The starting design is a 78-residue minibinder that rests its second and fourth helices against Butyrophilin subfamily 1 member A1-like, from Archelosauria.

Target sequence: SCREDMTLDPDTAHPELVLSEDGKTLRQTNTRQDLPDNPERFDTWLCMLGREGFTSRRHWWEVQVGEGRWWAVGVARESVSRKGVIIFSPEEGVWGVRRWVGHYEALAAPDRTPLSLDRVPSRVGVYLDCTLGQVSFLDADTRALIFTFSPASFAGGRIRPWFLVEFGEIRLSRSQ

Starting design: MSEDAKELLEKIEKFYEEEAKQLDNETAQEIVYNIVQEFPSVSKEDIREVIARVAENPNLSEQFKKFAIRILLDRMAR

Predicted structure:
């Protein structure tokens, strides 16, 4: 099965992000935690990576974004920049969709692609096909397609789930 | 800076002085985002200058600077 029961990697978390005990809920606090400035930790954007990484085959996971107005979900190359100002795009090794307020966008290049959604998704499904070089995003409740990156050049690298959240929380849901 | 860039900076600063301190952070960040969207023709070069002016302004709180600068940086990424 391509369904993943995955967890978040606290070593990559921006210091304003708190991870739940079960490793599945990412929440922003407005208080910066006293965490090491290790090389793998994001220090500017409120990002975190999934613990699992993929080099082959197909993978599916679901993210509860709830009613949040400031989030992004997707995948990133292991080599994605962690420090400073990062442009989230396929050239920089990120393939994602985001909501900022009432604007939904795919983080495409050279310009972001506005998305016209029939409804606000509360759960986003992420489909990763490492073999074909494809990342697709769906409303996990209705199965409606949100956006597909194809072809996506993973350059033979390890691909990890990628997340950003402000003013709220997102949660990895069980894939059923 | 262009006149539009000066107006953008003035609106951000005026919002902070008059309103932002009375709002929760998410509402304040949403309003800053909307202010920035009102100025679609401000160049990347001028946005860089607005960022510098926001960063060096001692009257703005560090939290306000952080989210305003992130929004302005996102605008530059296009």
């Amino acid at each position: 099965s391509c369904r993943e029961d995955m967890t978040l990697d606290p070593d990559t978390a921006h210091p304003e992000l708190v991870l739940s005990e079960d490793g599945k809920t990412l929440r922003q606090t407005n208080t910066r935690q006293d965490l090491p400035d290790n090389p793998e930790r994001f220090d500017t954007w409120l990002c975190m990576l999934g613990r699992e990484g993929f080099t082959s085959r197909r993978h599916w996971w679901e993210v509860q974004v709830g009613e949040g107005r400031w989030w992004a979900v997707g995948v990133a190359r292991e080599s994605v920049s962690r420090k400073g100002v990062i442009i989230f795009s396929p050239e920089e090794g990120v393939w994602g969709v985001r909501r900022w307020v009432g604007h939904y966008e795919a983080l495409a290049a050279p310009d972001r692609t506005p998305l016209s959604l029939d409804r606000v998704p509360s759960r986003v499904g992420v489909y990763l096909d490492c073999t074909l070089g494809q990342v697709s995003f769906l409303d996990a409740d209705t199965r409606a397609l949100i956006f597909t990156f194809s072809p996506a050049s993973f350059a033979g690298g390890r691909i990890r789930p990628w997340f950003l959240v402000e003013f709220g929380e997102i949660r990895l849901s069980r894939s059923q | 800076m262009s006149e539009d860039a000066k107006e953008l900076l003035e609106k951000i600063e005026k919002f902070y002085e008059e309103e932002a301190k009375q709002l929760d952070n998410e509402t304040a960040q949403e309003i800053v985002y909307n202010i920035v969207q009102e100025f679609p023709s401000v160049s990347k070069e001028d946005i860089r200058e607005v960022i510098a002016r926001v960063a060096e302004n001692p009257n703005l709180s560090e939290q306000f600077k952080k989210f305003a600068i992130r929004i302005l940086l996102d605008r530059m990424a296009r």

On helix 2, N25, E26 and Q29 gather around the target's aromatic W70/F167 patch, E30 pairs with target R69, and Y33 lies against target W70, W100, V101 and H103. On helix 4, K66 forms a salt bridge with target E16, R70 with target E166, and D74 with target R98 and R112. Binder L73 and A77 meet target V85 and I87, respectively.

All structures and binding outcomes here are computed predictions, not measurements. Each variant is built on and compared with the template, the best design so far.

## Variant 1: Y33Q

Does the Y33Q variant bind the target less or more avidly than the starting template?

Prediction: Less avidly. Glutamine hydrogen-bonds to target W100 and still touches V101, but loses the tyrosine's contacts with target W70 and H103. A slim polar side chain probably covers this ring-rich surface less well.

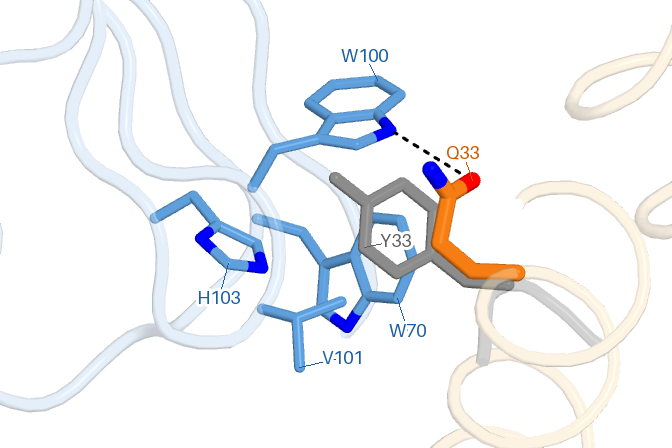
Y33Q beside target W70, W100, V101 and H103, with the old side chain gray, the new one orange and target residues blue. In every panel, a dashed line is a polar contact in that particular model; a bond that most other predictions lack is treated as absent in the text.

## Variant 2: R70Y

Does the R70Y variant gain or lose affinity compared with the template?

Prediction: Neither; affinity is roughly conserved. Tyrosine gives up the salt bridge to target E166 but lies against target W45, L46, W100 and E166. Broader packing may offset the lost charge pair. The template keeps arginine.

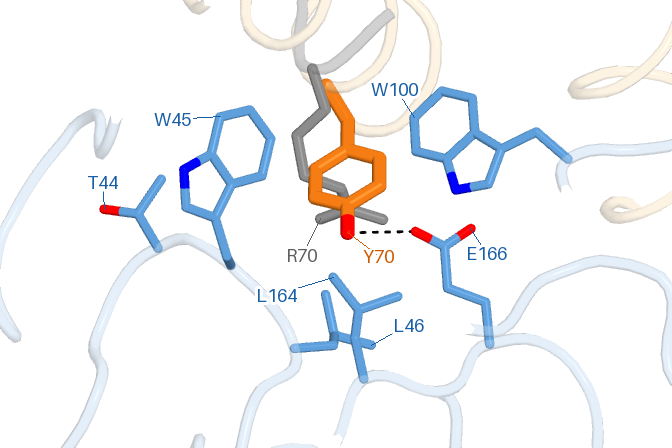
R70Y among target W45, L46, W100 and E166.

## Variant 3: D74E

If the binder carried D74E, would its binding get stronger?

Prediction: No, it would weaken. Glutamate keeps the salt bridges to target R98 and R112 and the contact with W100, so these do not explain the loss. Binder R78 now lies near target R98, suggesting that the longer acid comes with some repulsion between positive charges.

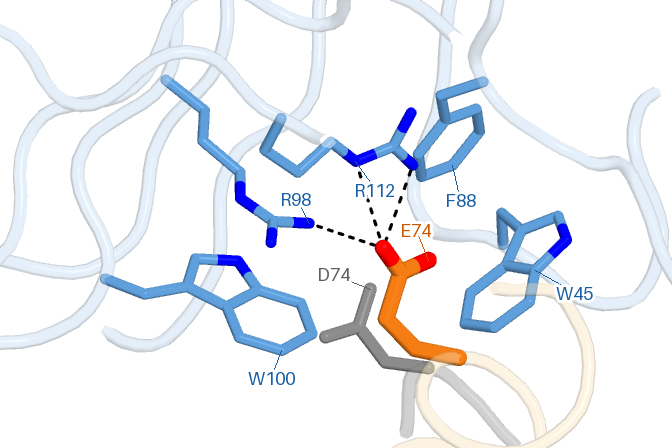
D74E beside target R98, W100 and R112.

## Variant 4: E26W, L73M, D74Y

Does the variant with E26W, L73M and D74Y bind more tightly than the template?

Prediction: No, far less tightly. The complex cannot be modeled reliably, so the new contacts are unknown. In the template, E26 touches target W70 and F167, L73 meets target V85, and D74 pairs with target R98 and R112. Added bulk and lost charge may both hurt, but no single change can be blamed.

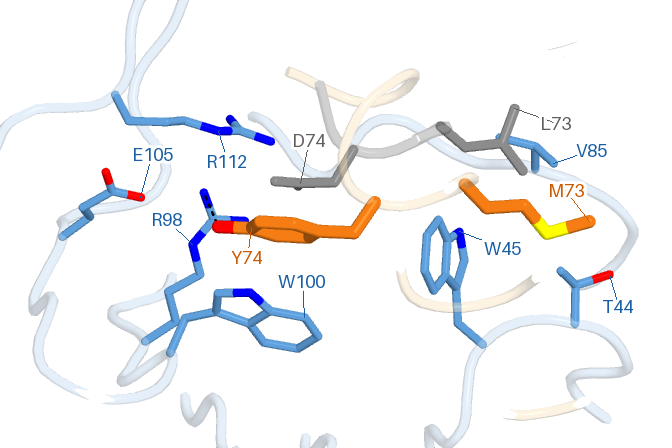
D74Y and L73M with target W45, V85, R98, W100 and R112.

## Variant 5: K66Y, R70I, D74Q

Do K66Y, R70I and D74Q together strengthen the binder's hold?

Prediction: No, binding gets weaker. Each position loses its salt bridging. Instead, Y66 hydrogen-bonds to the backbone of target T44, I70 keeps contact with target W45, and Q74 hydrogen-bonds to target R112 while touching W45 and W100. Collectively, these neutral contacts seem a poor substitute for the charge pairs.

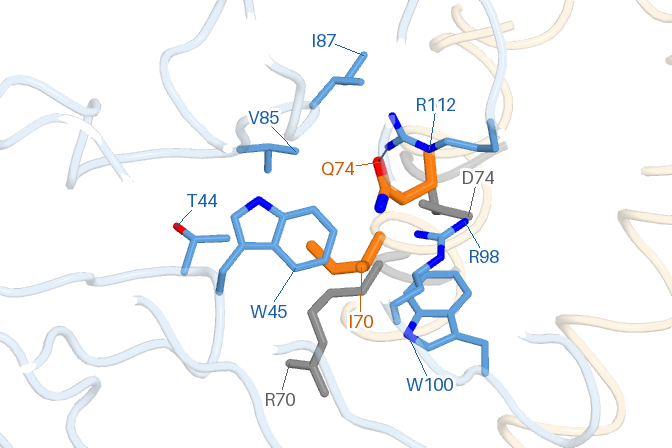
D74Q and R70I near target T44, W45, R98, W100 and R112.

## Variant 6: E19Y, Q63F, R70F

Is it true, as a colleague thinks, that the variant with E19Y, Q63F and R70F binds more poorly than the template?

Prediction: Yes, more poorly. Position 19 stays off the interface, and position 63 still only grazes target N30. F70 rests on target W45 and W100 but cannot pair with E166, while binder R78 approaches target R98. Since tyrosine is tolerated at position 70, the missing salt bridge alone is an unlikely explanation.

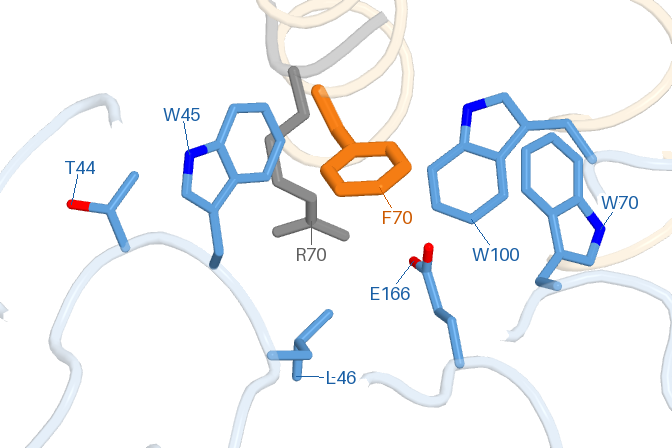
R70F beside target W45, W100 and E166.

## Variant 7: L73I

Does the L73I variant bind less or more avidly than the template?

Prediction: More avidly. Leucine touches target V85, whereas isoleucine reaches both V85 and W45. Its branch near the backbone may fit this hydrophobic patch better, though leucine also reaches W45 in some variants that bring no gain. Elsewhere, binder E26 gains a hydrogen bond to target W70, and K66 loses its pairing with target E16. L73I joins the template.

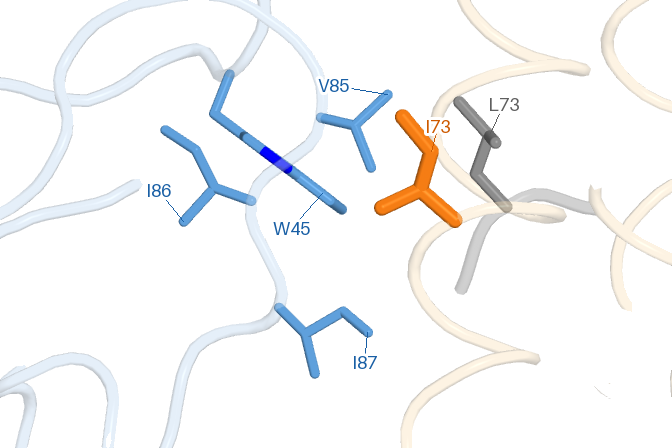
L73I with target W45, V85, I86 and I87.

## Variant 8: Y33F

Does the Y33F variant gain or lose affinity?

Prediction: Neither; affinity is about the same. Both rings lie against target W100 and H103, so the hydroxyl appears dispensable. Taken with Y33Q, this suggests that the ring is what counts. Tyrosine stays.

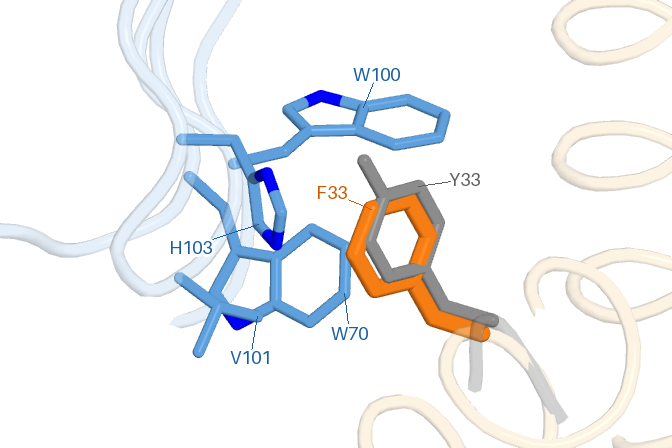
Y33F beside target W70, W100, V101 and H103.

## Variant 9: Q29A

If the binder carried Q29A, would its binding get stronger?

Prediction: Yes, much stronger. Alanine gives up the hydrogen bond to target E166 but still touches target W70 and F167. Binder F67 now meets target F167, Q63 meets target N30, and K66 pairs with target E16 again. A small methyl group plausibly lets both helices settle better against the surface. Q29A is carried forward with L73I.

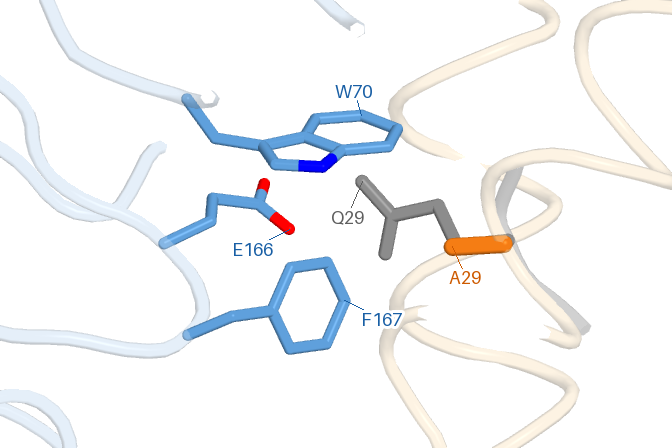
Q29A with target W70, E166 and F167.

## Variant 10: K66Y

Does the K66Y variant bind more tightly than the template?

Prediction: No, about as tightly. Lysine pairs with target E16 but also sits near the positive target R32. Tyrosine removes both attraction and repulsion and leans on R32, so the effects may cancel. The template is unchanged.

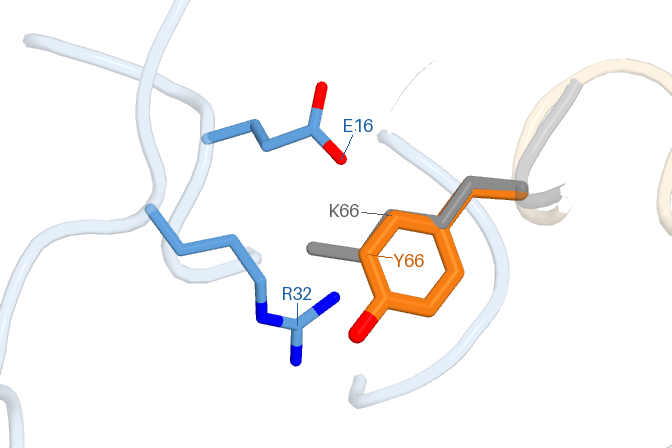
K66Y near target E16 and R32.

## Variant 11: I73T

Does I73T strengthen the binder's hold on the target?

Prediction: No, binding gets weaker. Threonine still touches target W45 and V85, but it is smaller and polar, probably a poorer match for these greasy partners despite its similar branching. Binder R70 also loses its contact with target W45 and its hydrogen bond to the T44 backbone, though it gains a salt bridge to target E16.

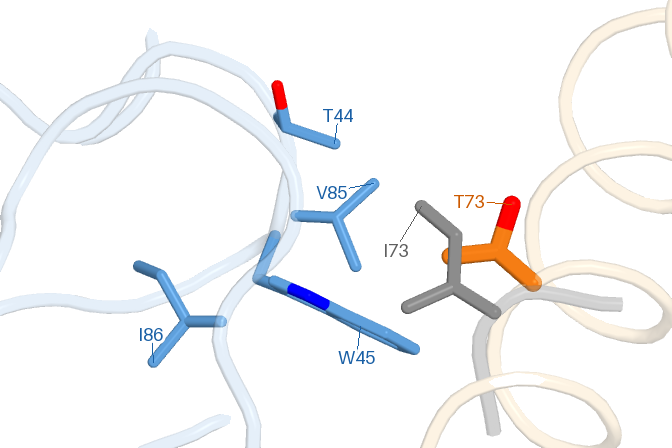
I73T beside target T44, W45 and V85.

## Variant 12: Q63T

A colleague expects the Q63T variant to bind more poorly than the template. Is that so?

Prediction: No, binding is comparable. Glutamine touches target N30, while threonine makes no lasting contact, so this peripheral interaction seems to contribute little. Glutamine stays.

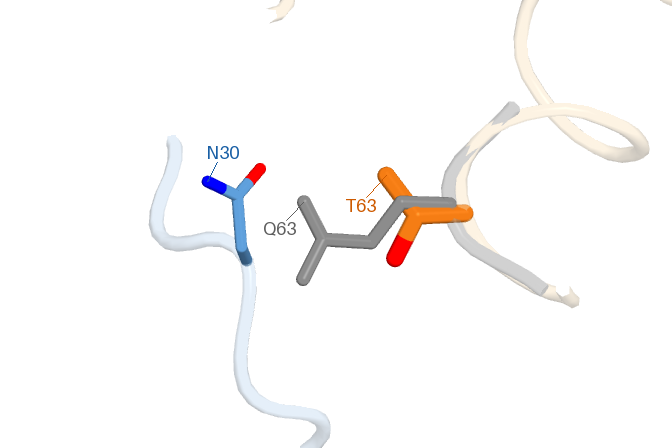
Q63T near target N30.

## Variant 13: N25F

Does the N25F variant bind less or more avidly than the template?

Prediction: About equally avidly. Phenylalanine keeps the contact with target F167 and adds target N30, while binder R78 comes near the like-charged target R98. The extra packing may be minor or offset by repulsion, and the change is not kept.

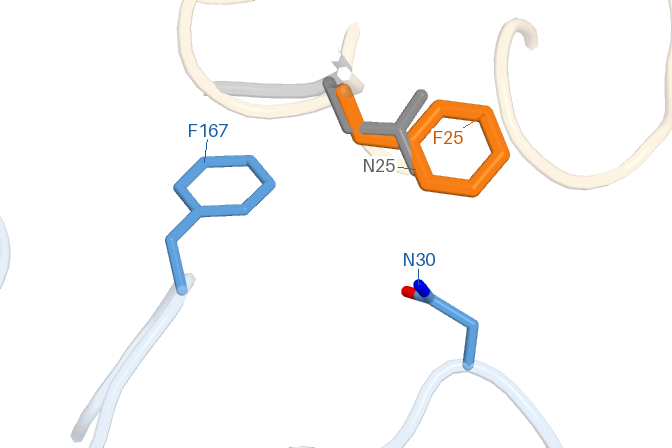
N25F with target N30 and F167.

## Variant 14: A29V

Does the A29V variant gain or lose affinity?

Prediction: It loses affinity. Valine touches target W70 and F167 as alanine does, but binder Y33 and D74 no longer pack against target W100, nor binder R70 against target E166. Like glutamine, valine is probably bulky enough here to disturb the fit elsewhere.

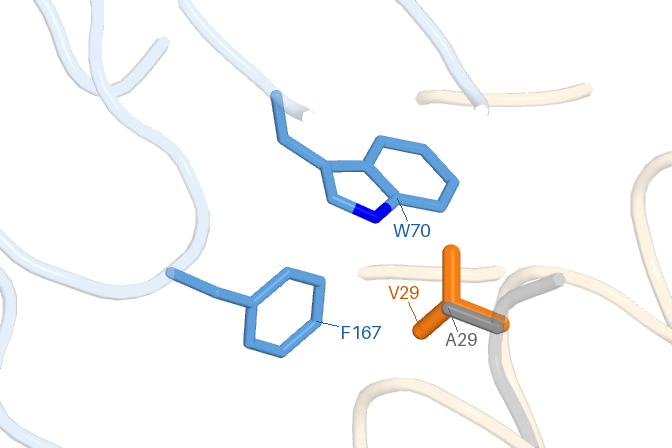
A29V against target W70 and F167.

## Variant 15: E30Y, K66Y, D74N

If the binder carried E30Y, K66Y and D74N, would its binding get stronger?

Prediction: No, it would weaken. Y30 keeps contact with target V101 but loses W70 and the salt bridge to R69. Y66 only brushes target E16, and N74 makes hydrogen bonds in place of salt bridges to target R98 and R112. K66Y alone makes little difference, so suspicion falls on the replaced acids, whose effects cannot be separated.

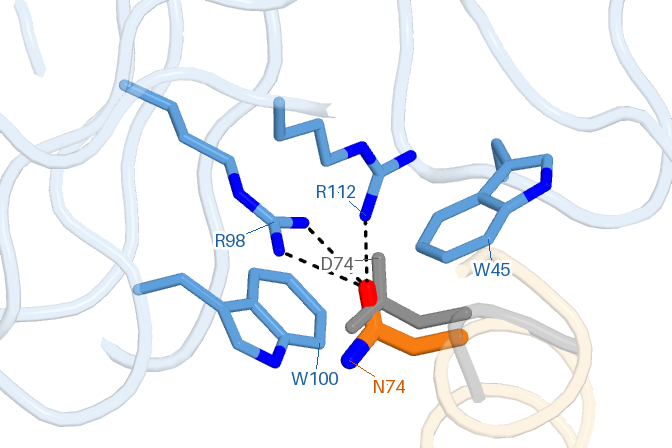
D74N beside target R98, W100 and R112.

## Variant 16: K66G, R75A, A77G

Does the variant with K66G, R75A and A77G bind more tightly than the template?

Prediction: Yes, more tightly. G66 leaves both target E16 and R32, position 75 still has no stable target contact, and position 77 still only skims target I87 and R112. New hydrogen bonds link binder E26 to target W70, Q63 to the backbone of target N30, and the D74 backbone to target R112. Less bulk and less positive charge may suit this arginine-rich face, but the credit cannot be divided. All three changes are kept.

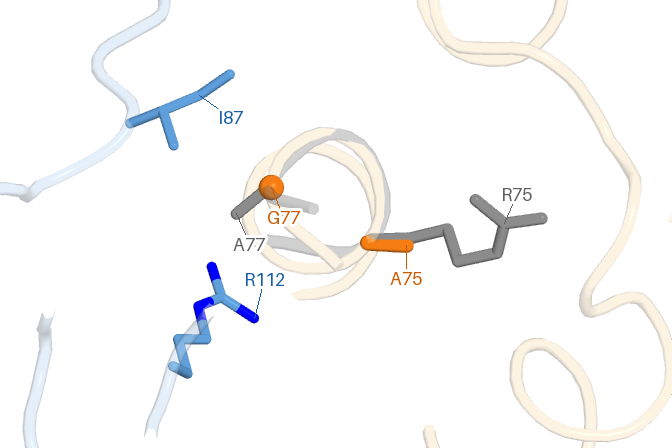
A77G and R75A with target I87 and R112.

## What the target wants

Variant 16 is the best design overall. It carries Q29A, K66G, L73I, R75A and A77G, and is predicted to bind far better than the start, with a confidently modeled interface.

Final design: MSEDAKELLEKIEKFYEEEAKQLDNETAAEIVYNIVQEFPSVSKEDIREVIARVAENPNLSEQFKGFAIRILIDAMGR

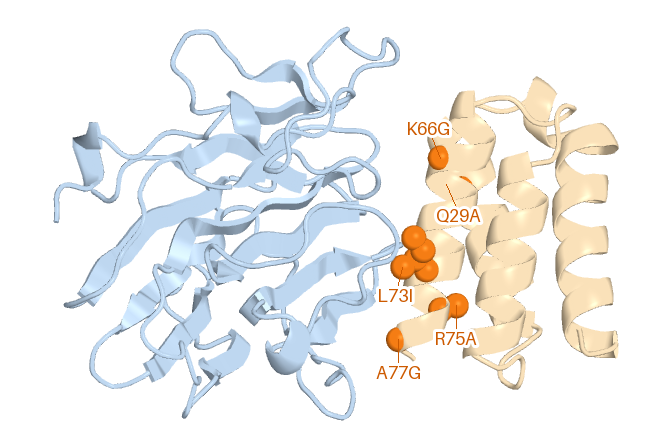
The final complex, with the target pale blue, the binder pale orange and side chains that differ from the start as orange spheres.

On helix 2, the predictions favor a small alanine at position 29 against target W70 and F167, and an aromatic ring at 33 against target W100 and H103. Binder E26 and E30 supply polar contacts to target W70 and R69, though neither is tested alone.

On helix 4, they favor isoleucine at 73 against target W45 and V85, and aspartate at 74 to pair with target R98 and R112. Position 70 accepts arginine or tyrosine beside target W45 and E166. At the edges of the interface, binder positions 25, 63 and 66 appear tolerant.

The predictions argue against enlarging position 29, removing the ring at 33, making 73 polar, or lengthening the acid at 74. Every variant that neutralizes position 74 also fares worse, although always in company with other changes.